Scientist: The target is "Protein often found in actinomycetes clustered with signal peptidase and/or RNaseHII", from Actinomycetota: MSAYDIEAYENEQQLELYHEYRDVVGLFNFVVETERRFYLANYADVQMHQSAAGDIYFEVVMDDVWVWDIYRPSRFVKRVRVVTFKDVNVEELNKPEIEMPPSQV

The starting nanobody, numbered sequentially along its chain, is: EVQLVESGGGLVQAGGSLRLSCAASGFIDDTIFEGWYRQAPGKQRVVVASISSFGFTNYPDSVKGRFTISRDNAKNTVYLQMNSLKPEDTAVYYCAKIGFGHGKRITHWGQGTQVTVSS

This is the structural model for those sequences.
């Protein structure tokens, strides 16, 4: 498989992922962003810890999760636990009535 | 094999209430979410209530506080209680079960039931 074939496959998968995201975002309460991953979740808990070396790190536990990852066989996961030394962003989603952009006829 | 049948729609005056039911027949495994969607004329189908396998519920702001989803596992039935109905709630309401199938979402839909709210 050439480098061009790999890039084309990944672009196609990203478009499919974006469409899935738009179909499901209304089912979730939170966006959770870590350095490596974007998540939708219905429950999110962030705990701050200190390592033995004194460094601050975060433990994030999420329930009812959707994972932005083109390589996963399923993006719906019952529970995700992430441990990271980087920033974590958790936002509660506002729930306006969300429509897909209308298809132009 | 799997069928979802909605009932409870109809004509109601503004401020009124309706309770929709969605009975599932057949075997449905790997359900992640169950929910209610609505589609007004000329609009896309949008979610108005969902319940997860863990029991978490979600509602858009337009119906929050007025609509309540619930599930009776013994009857394999999902309900939508709609209170304080407004003319803008007029739509065809569909129940849905969302499951996982080998890297892809699988959605089962009911046939829809009309809800009409008159002023």
């Amino acid at each position: 498989m050439s480098a061009y074939d790999i890039e084309a496959y990944e672009n196609e998968q990203q478009l499919e992922l974006y469409h899935e995201y738009r179909d499901v975002v209304g089912l979730f309460n939170f966006v959770v962003e870590t350095e490596r991953r974007f998540y939708l979740a219905n429950y999110a808990d962030v705990q701050m810890h200190q390592s033995a070396a004194g460094d601050i790190y975060f433990e994030v536990v999420m329930d009812d999760v959707w994972v932005w990852d083109i390589y996963r066989p399923s993006r719906f996961v019952k529970r995700v636990r992430v441990v990271t030394f980087k920033d974590v962003n958790v936002e509660e989603l506002n729930k306006p009535e969300i429509e897909m952009p209308p298809s132009q006829v | 094999e799997v069928q979802l049948v909605e009932s409870g729609g109809g004509l109601v005056q503004a401020g009124g209430s309706l309770r929709l039911s969605c009975a599932a027949s057949g075997f449905i495994d790997d359900t992640i979410f169950e929910g209610w969607y609505r589609q007004a004329p000329g609009k896309q189908r949008v979610v108005v209530a969902s319940i997860s396998s863990f029991g978490f519920t979600n509602y858009p702001d337009s119906v929050k506080g007025r609509f309540t989803i619930s599930r009776d596992n013994a009857k394999n039935t999902v309900y939508l209680q709609m209170n304080s109905l407004k003319p803008e709630d007029t739509a065809v309401y569909y129940c849905a079960k969302i499951g996982f199938g080998h890297g892809k979402r699988i959605t089962h839909w009911g046939q829809g039931t009309q809800v009409t709210v008159s002023s």

Colleague: All structures and binding effects here are computed, and it would take experiments to confirm them.

Scientist: How does F56Y, in the binder's CDR2, compare with the start?

Colleague: It ranks better and becomes the incumbent, the design that later mutants build on and are compared with. The start has no reliably modelled binding mode, whereas Tyr56 rests against target Asn42, Tyr43, Asp63 and Asp64. It also hydrogen-bonds to Asp63, so the added hydroxyl plausibly helps anchor the ring on this polar patch.

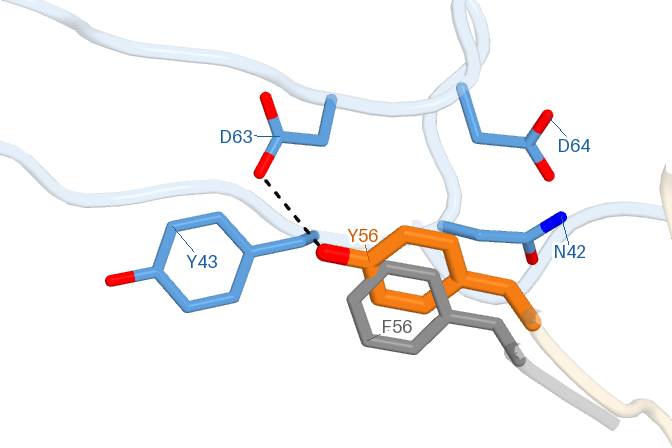
F56Y with target Asn42, Tyr43, Asp63 and Asp64, showing the old side chain in gray, the new in orange and target residues in blue. The close-ups each come from a single predicted structure, whose polar contacts are dashed; some don't hold up in repeat predictions, and the text doesn't count them.

Scientist: What about S52R/Y56W, both in CDR2?

Colleague: That mutant ranks far worse, with no convincing placement on the target. In the incumbent, Ser52 hydrogen-bonds to target Asp64 and Tyr56 to Asp63. Bulkier replacements may not fit, though either substitution could be responsible.

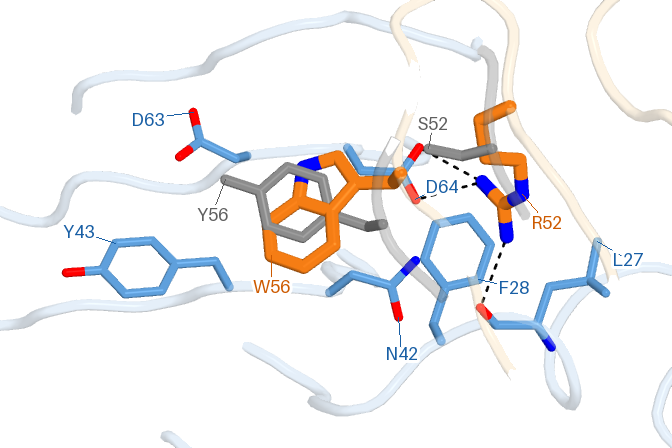
S52R/Y56W with target Leu27, Phe28, Asn42, Tyr43, Asp63 and Asp64.

Scientist: And F54S/R105L, spanning CDR2 and CDR3?

Colleague: Predicted binding is far stronger, and both substitutions carry forward. Phe54 lies against target Asp64, Val77 and Lys78, while Ser54 hydrogen-bonds to Asp64. Leu105 trades arginine's salt bridge with target Asp23 and bonds to the Pro101 and Pro102 backbone for hydrophobic contact with Val24 and Phe76. Binder Phe100 moves from target Glu20 and Val24 toward Ser74 and Arg75. Each new side chain may suit its surroundings better, but their effects can't be separated.

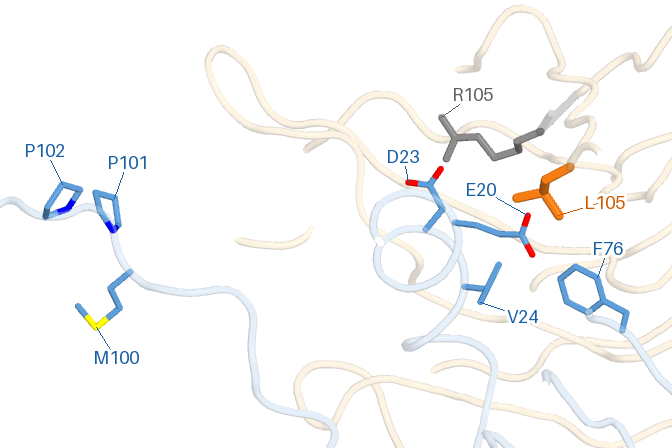
R105L with target Asp23, Val24, Phe76, Pro101 and Pro102.

Scientist: What does F33I/S54G do, across CDR1 and CDR2?

Colleague: It is computed to be very unfavorable. Phe33 meets target Leu27 and Phe28, but Ile33 reaches only Leu27, and Gly54 lacks serine's hydrogen bond to target Asp64. Either loss could matter.

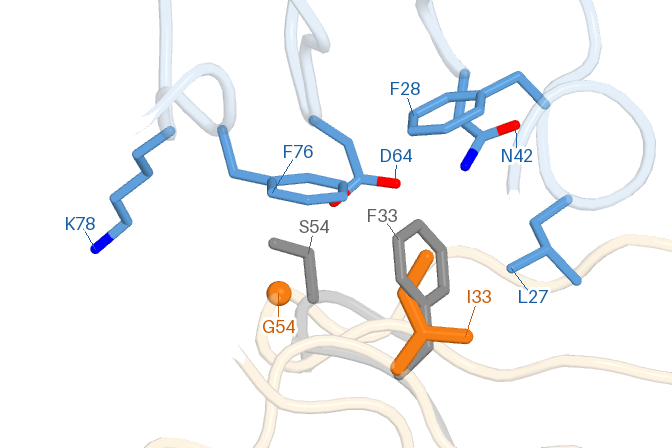
F33I/S54G with target Leu27, Phe28 and Asp64.

Scientist: Suppose CDR2 takes two aspartates, Y56D/N58D?

Colleague: The mutant ranks far lower and has no dependable docking. Along with Tyr56 it replaces Asn58, which nestles against target Leu27 and Phe28 and hydrogen-bonds to Asn42, Lys95 and the Leu27 backbone. Aspartate lacks that amide's hydrogen-bond donor, and target Asp63 and Asp64 may repel the added charge.

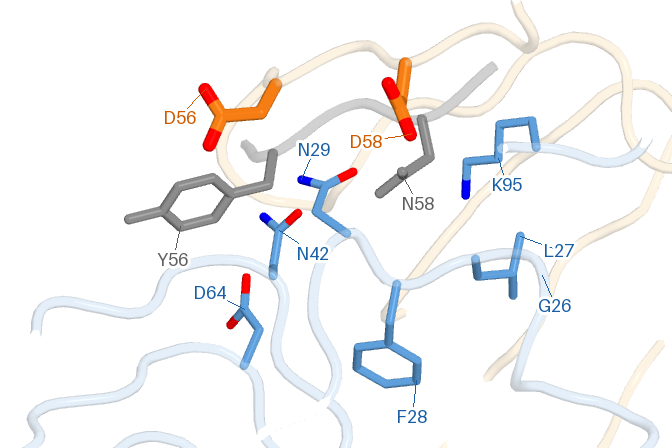
Y56D/N58D with target Leu27, Phe28, Asn42, Asp64 and Lys95.

Scientist: And Y56D alone?

Colleague: It is predicted to be severely damaging by itself, again leaving the binding mode unresolved. Exchanging the ring and its hydrogen bond to target Asp63 for a carboxylate probably brings like charges together.

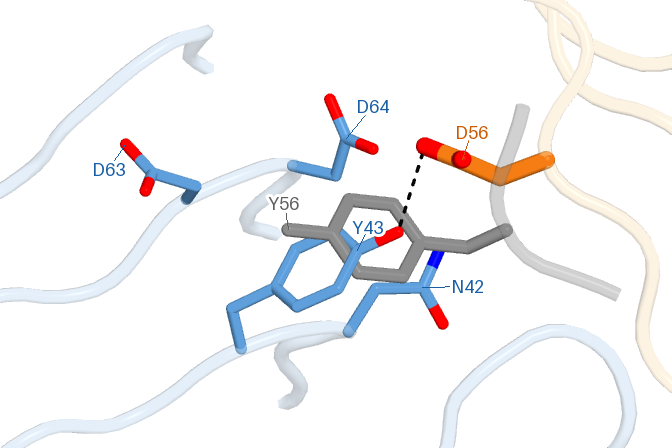
Y56D with target Asn42, Tyr43, Asp63 and Asp64.

Scientist: How does Y56A fare?

Colleague: It ranks worse, though less drastically than aspartate. Ala56 still touches target Asn42 and Tyr43 but loses Asp63 and Asp64. A small neutral residue seems to forfeit tyrosine's reach without adding repulsion.

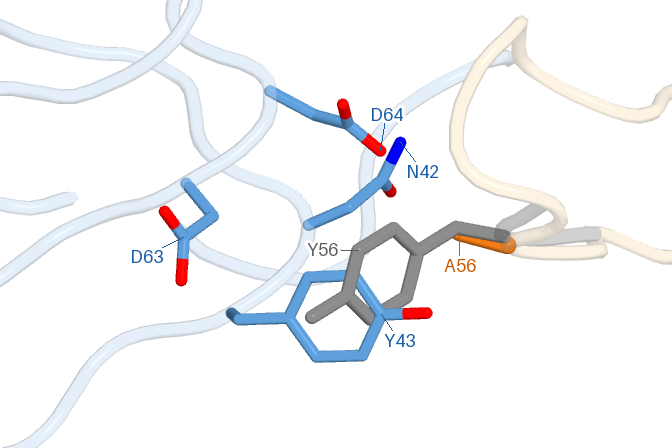
Y56A with target Asn42, Tyr43, Asp63 and Asp64.

Scientist: What about S53E, also in CDR2?

Colleague: It is predicted to be tolerated, ranking about level, and the incumbent stays. Ser53 has no consistent partner, while Glu53 forms a salt bridge with target Lys78. Binder Val46 also loses contact with target Ile98. The contacts don't settle why the bridge brings no net gain.

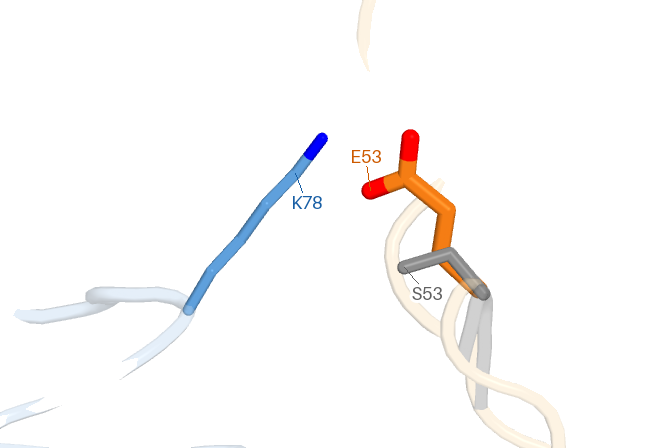
S53E with target Lys78.

Scientist: And tyrosines in CDR2 and CDR3, N58Y/F100Y?

Colleague: Predicted binding is much weaker, and the nanobody shifts position. Tyr58 loses asparagine's hydrogen bonds and only grazes target Gly26, Asn29 and Lys95. Tyr100 keeps target Ser74 and Arg75 but exchanges Phe76 for Glu20. The backbone bond between binder Asp61 and target Lys95 also disappears, so the disruption extends into the framework.

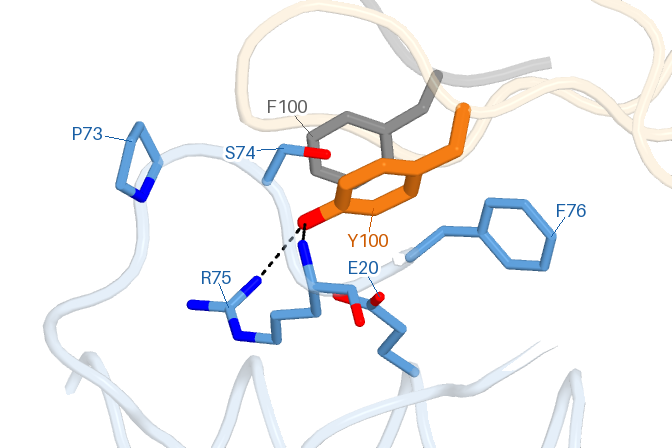
F100Y with target Glu20, Pro73, Ser74, Arg75 and Phe76.

Scientist: How about Y59A/F100K, in the same two loops?

Colleague: That ranks lower. Binder position 59 only brushes target Lys95 with either residue. Phe100 lies against target Ser74, Arg75 and Phe76, whereas Lys100 scarcely reaches Ser74, and binder Leu105 loses target Val24. Lost aromatic packing seems the likelier cause, although it isn't isolated.

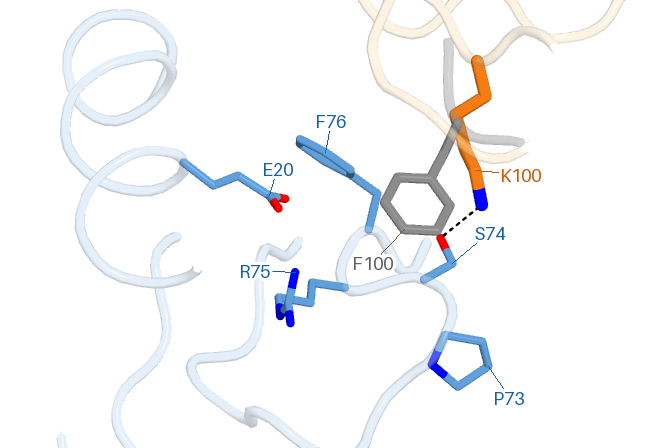
F100K with target Glu20, Pro73, Ser74, Arg75 and Phe76.

Scientist: What happens with Y56I/F100D?

Colleague: The pair is computed to be strongly unfavorable. Of tyrosine's target partners, Ile56 retains only Asn42. Asp100 hydrogen-bonds to target Ser74 but gives up the ring's packing from Ser74 through Phe76. That bond apparently can't offset the combined losses.

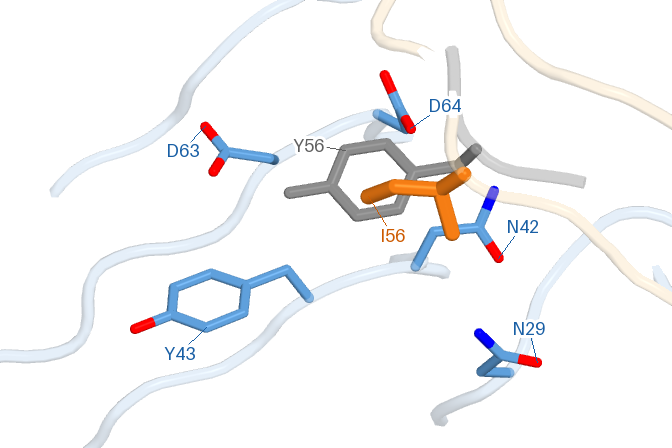
Y56I with target Asn29, Asn42, Tyr43, Asp63 and Asp64.

Scientist: And N58L, a single substitution?

Colleague: It ranks far worse. Leucine is close to asparagine in size and still contacts target Leu27, Phe28 and Lys95, but the hydrogen bonds to Asn42, Lys95 and the Leu27 backbone vanish. This suggests the site needs the polar amide as well as something to fill the space.

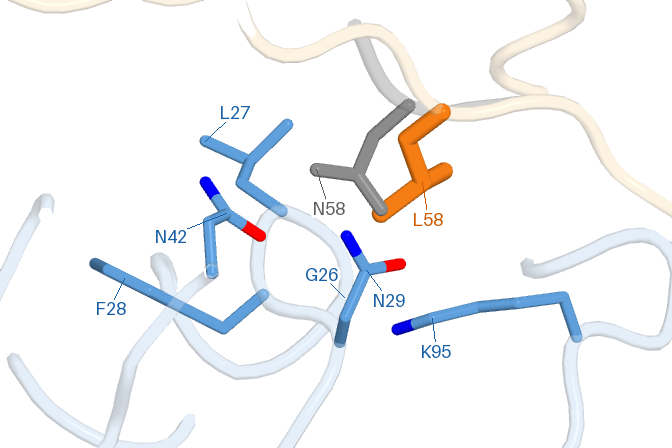
N58L with target Leu27, Phe28, Asn42 and Lys95.

Scientist: What about S54Q/K104G, in CDR2 and CDR3?

Colleague: It is predicted to be advantageous and becomes the incumbent. Gln54 keeps the hydrogen bond to target Asp64, and its longer side chain also leans on Lys78 and bonds to that residue's backbone. Lys104 has no lasting contact, and Gly104 just skims target Glu20. Binder Phe33 gains target Phe76 as Leu105 loses it, and Phe100 trades target Ser74 and Arg75 for Val24 and Trp66. Glutamine's reach, glycine's flexibility or both could explain the gain.

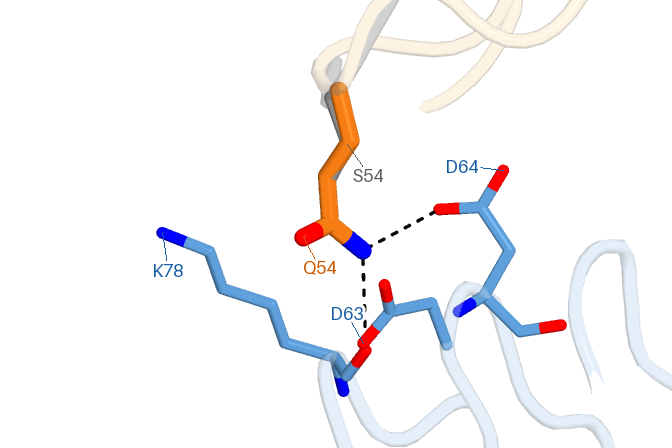
S54Q with target Asp63, Asp64 and Lys78.

Scientist: How does F33H/S50G, in CDR1 and CDR2, compare?

Colleague: It ranks much lower, with the binder displaced. His33 keeps target Leu27 but loses Phe28 and Phe76, and Gly50 drops serine's faint contact with Leu27. Gln54 also loses its bond to target Asp64, and Asn58 its packing against Leu27 and Phe28, suggesting that these neighboring contacts depend on one another.

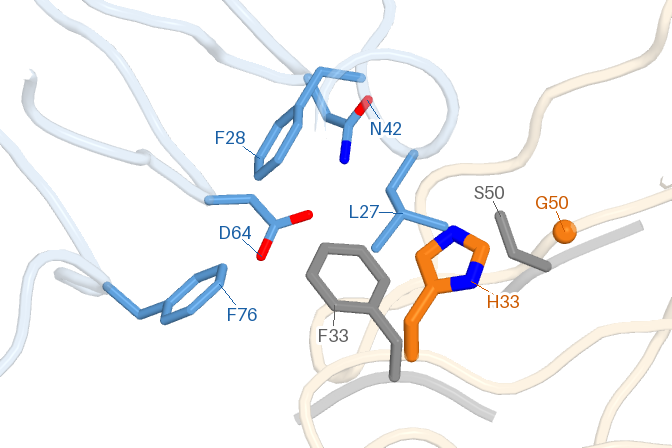
F33H/S50G with target Leu27, Phe28, Asn42, Asp64 and Phe76.

Scientist: And Q54S/N58Y?

Colleague: Predicted binding is far weaker, and no trustworthy complex emerges. The mutant removes both Gln54, which reaches target Lys78, and the hydrogen-bonding amide of Asn58. An earlier incumbent accommodates Ser54, so I suspect the tyrosine more.

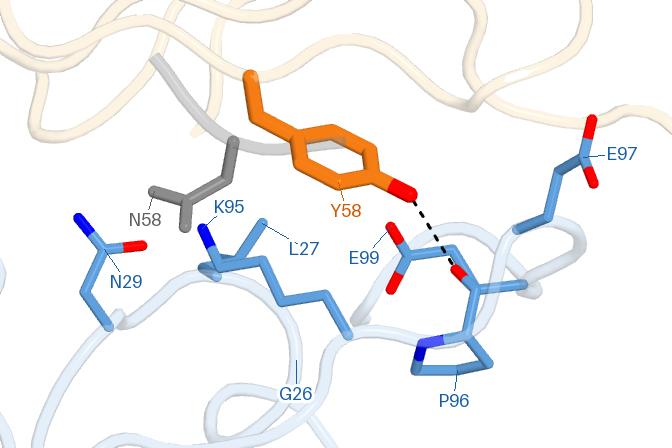
N58Y with target Gly26, Leu27, Asn29, Lys95, Pro96 and Glu97.

Scientist: What does N58Y do with Gln54 left in place?

Colleague: It too ranks far worse, so this substitution alone is enough to unsettle the modelled complex. A large ring probably can't fit where asparagine sits among target Leu27, Phe28, Asn42 and Lys95, or reproduce its hydrogen bonds.

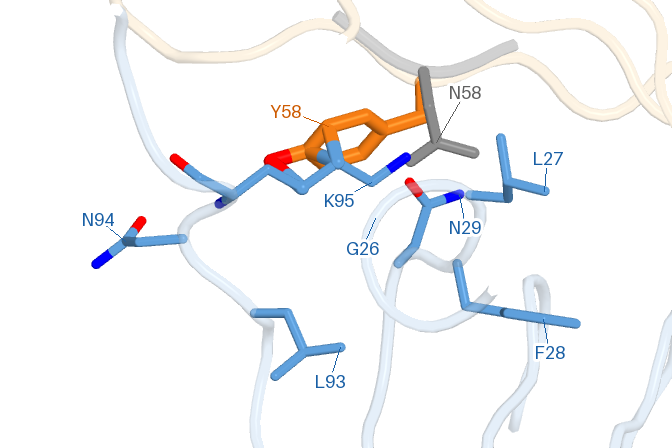
N58Y with target Gly26, Leu27, Phe28, Asn29 and Lys95.

Scientist: And combined with a CDR3 substitution, as N58Y/L105I?

Colleague: That is computed to be highly unfavorable, again without a credible placement. The incumbent's Leu105 sits against Asp23 and Val24 on a target helix. Since N58Y is so disruptive alone, this says little about isoleucine there.

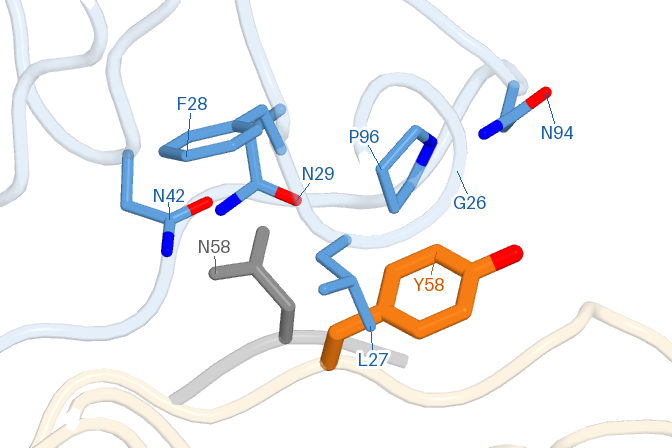
N58Y with target Gly26, Leu27, Phe28, Asn29 and Asn42.

Scientist: What about F33H with Ser50 retained?

Colleague: It is predicted to be very damaging, and the binder's position becomes uncertain. Phe33 fits against target Leu27, Phe28 and Phe76, and histidine's smaller, more polar ring is probably a poor match for that hydrophobic cluster.

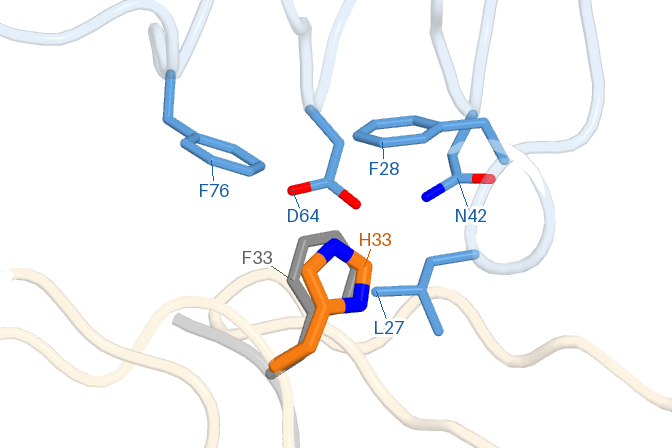
F33H with target Leu27, Phe28 and Phe76.

Scientist: And F33S?

Colleague: It ranks far lower. Ser33 makes only glancing contact with target Leu27 and loses Phe28 and Phe76. Gln54's bond to target Asp64 goes too, as does Asn58's contact with Phe28. Removing the ring seems to loosen the surrounding interface.

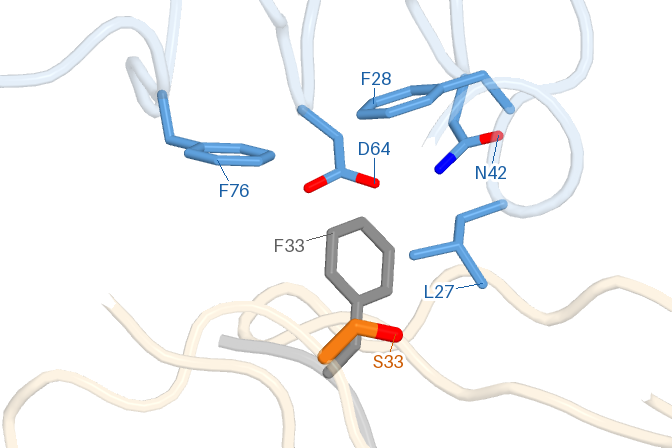
F33S with target Leu27, Phe28, Asp64 and Phe76.

Scientist: Which design ranks highest overall?

Colleague: The one carrying F54Q/F56Y/K104G/R105L relative to the start. It ranks far better than the start, and its interface is predicted with confidence: EVQLVESGGGLVQAGGSLRLSCAASGFIDDTIFEGWYRQAPGKQRVVVASISSQGYTNYPDSVKGRFTISRDNAKNTVYLQMNSLKPEDTAVYYCAKIGFGHGGLITHWGQGTQVTVSS

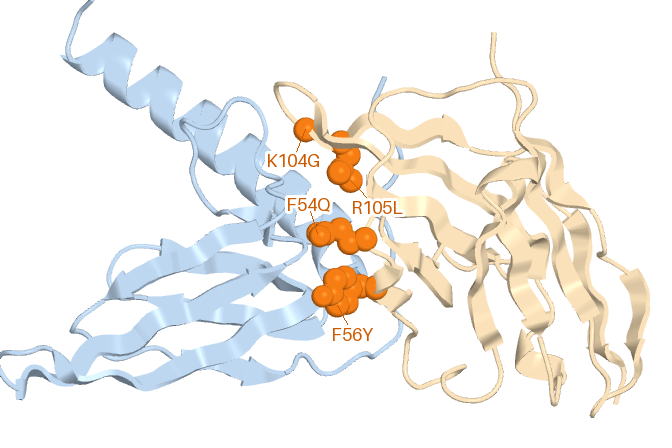
The whole final complex, with the target pale blue, the binder pale orange and side chains that differ from the start as orange spheres.

Scientist: So what does this target want from a binder?

Colleague: The predictions favor hydrophobic packing bordered by well-placed hydrogen bonds. Single substitutions make the clearest case for three binder residues: Phe33's nonpolar ring against target Leu27, Phe28 and Phe76; Tyr56 reaching target Asp63; and Asn58's compact amide bonding to target Asn42, Lys95 and the Leu27 backbone.

Paired substitutions give less direct support to Gln54 spanning target Asp64 and Lys78, and to a CDR3 with a flexible Gly104 and hydrophobic Phe100 and Leu105 around target Val24. In the framework, Arg38, Val46, Asp61 and Ser62 meet the target loop from Lys95 to Ile98, though no mutant tests them.

The predictions argue against small or polar residues at binder position 33, an acid or a shortened side chain at 56, and leucine or tyrosine at 58. They also show no net benefit from an extra salt bridge at 53.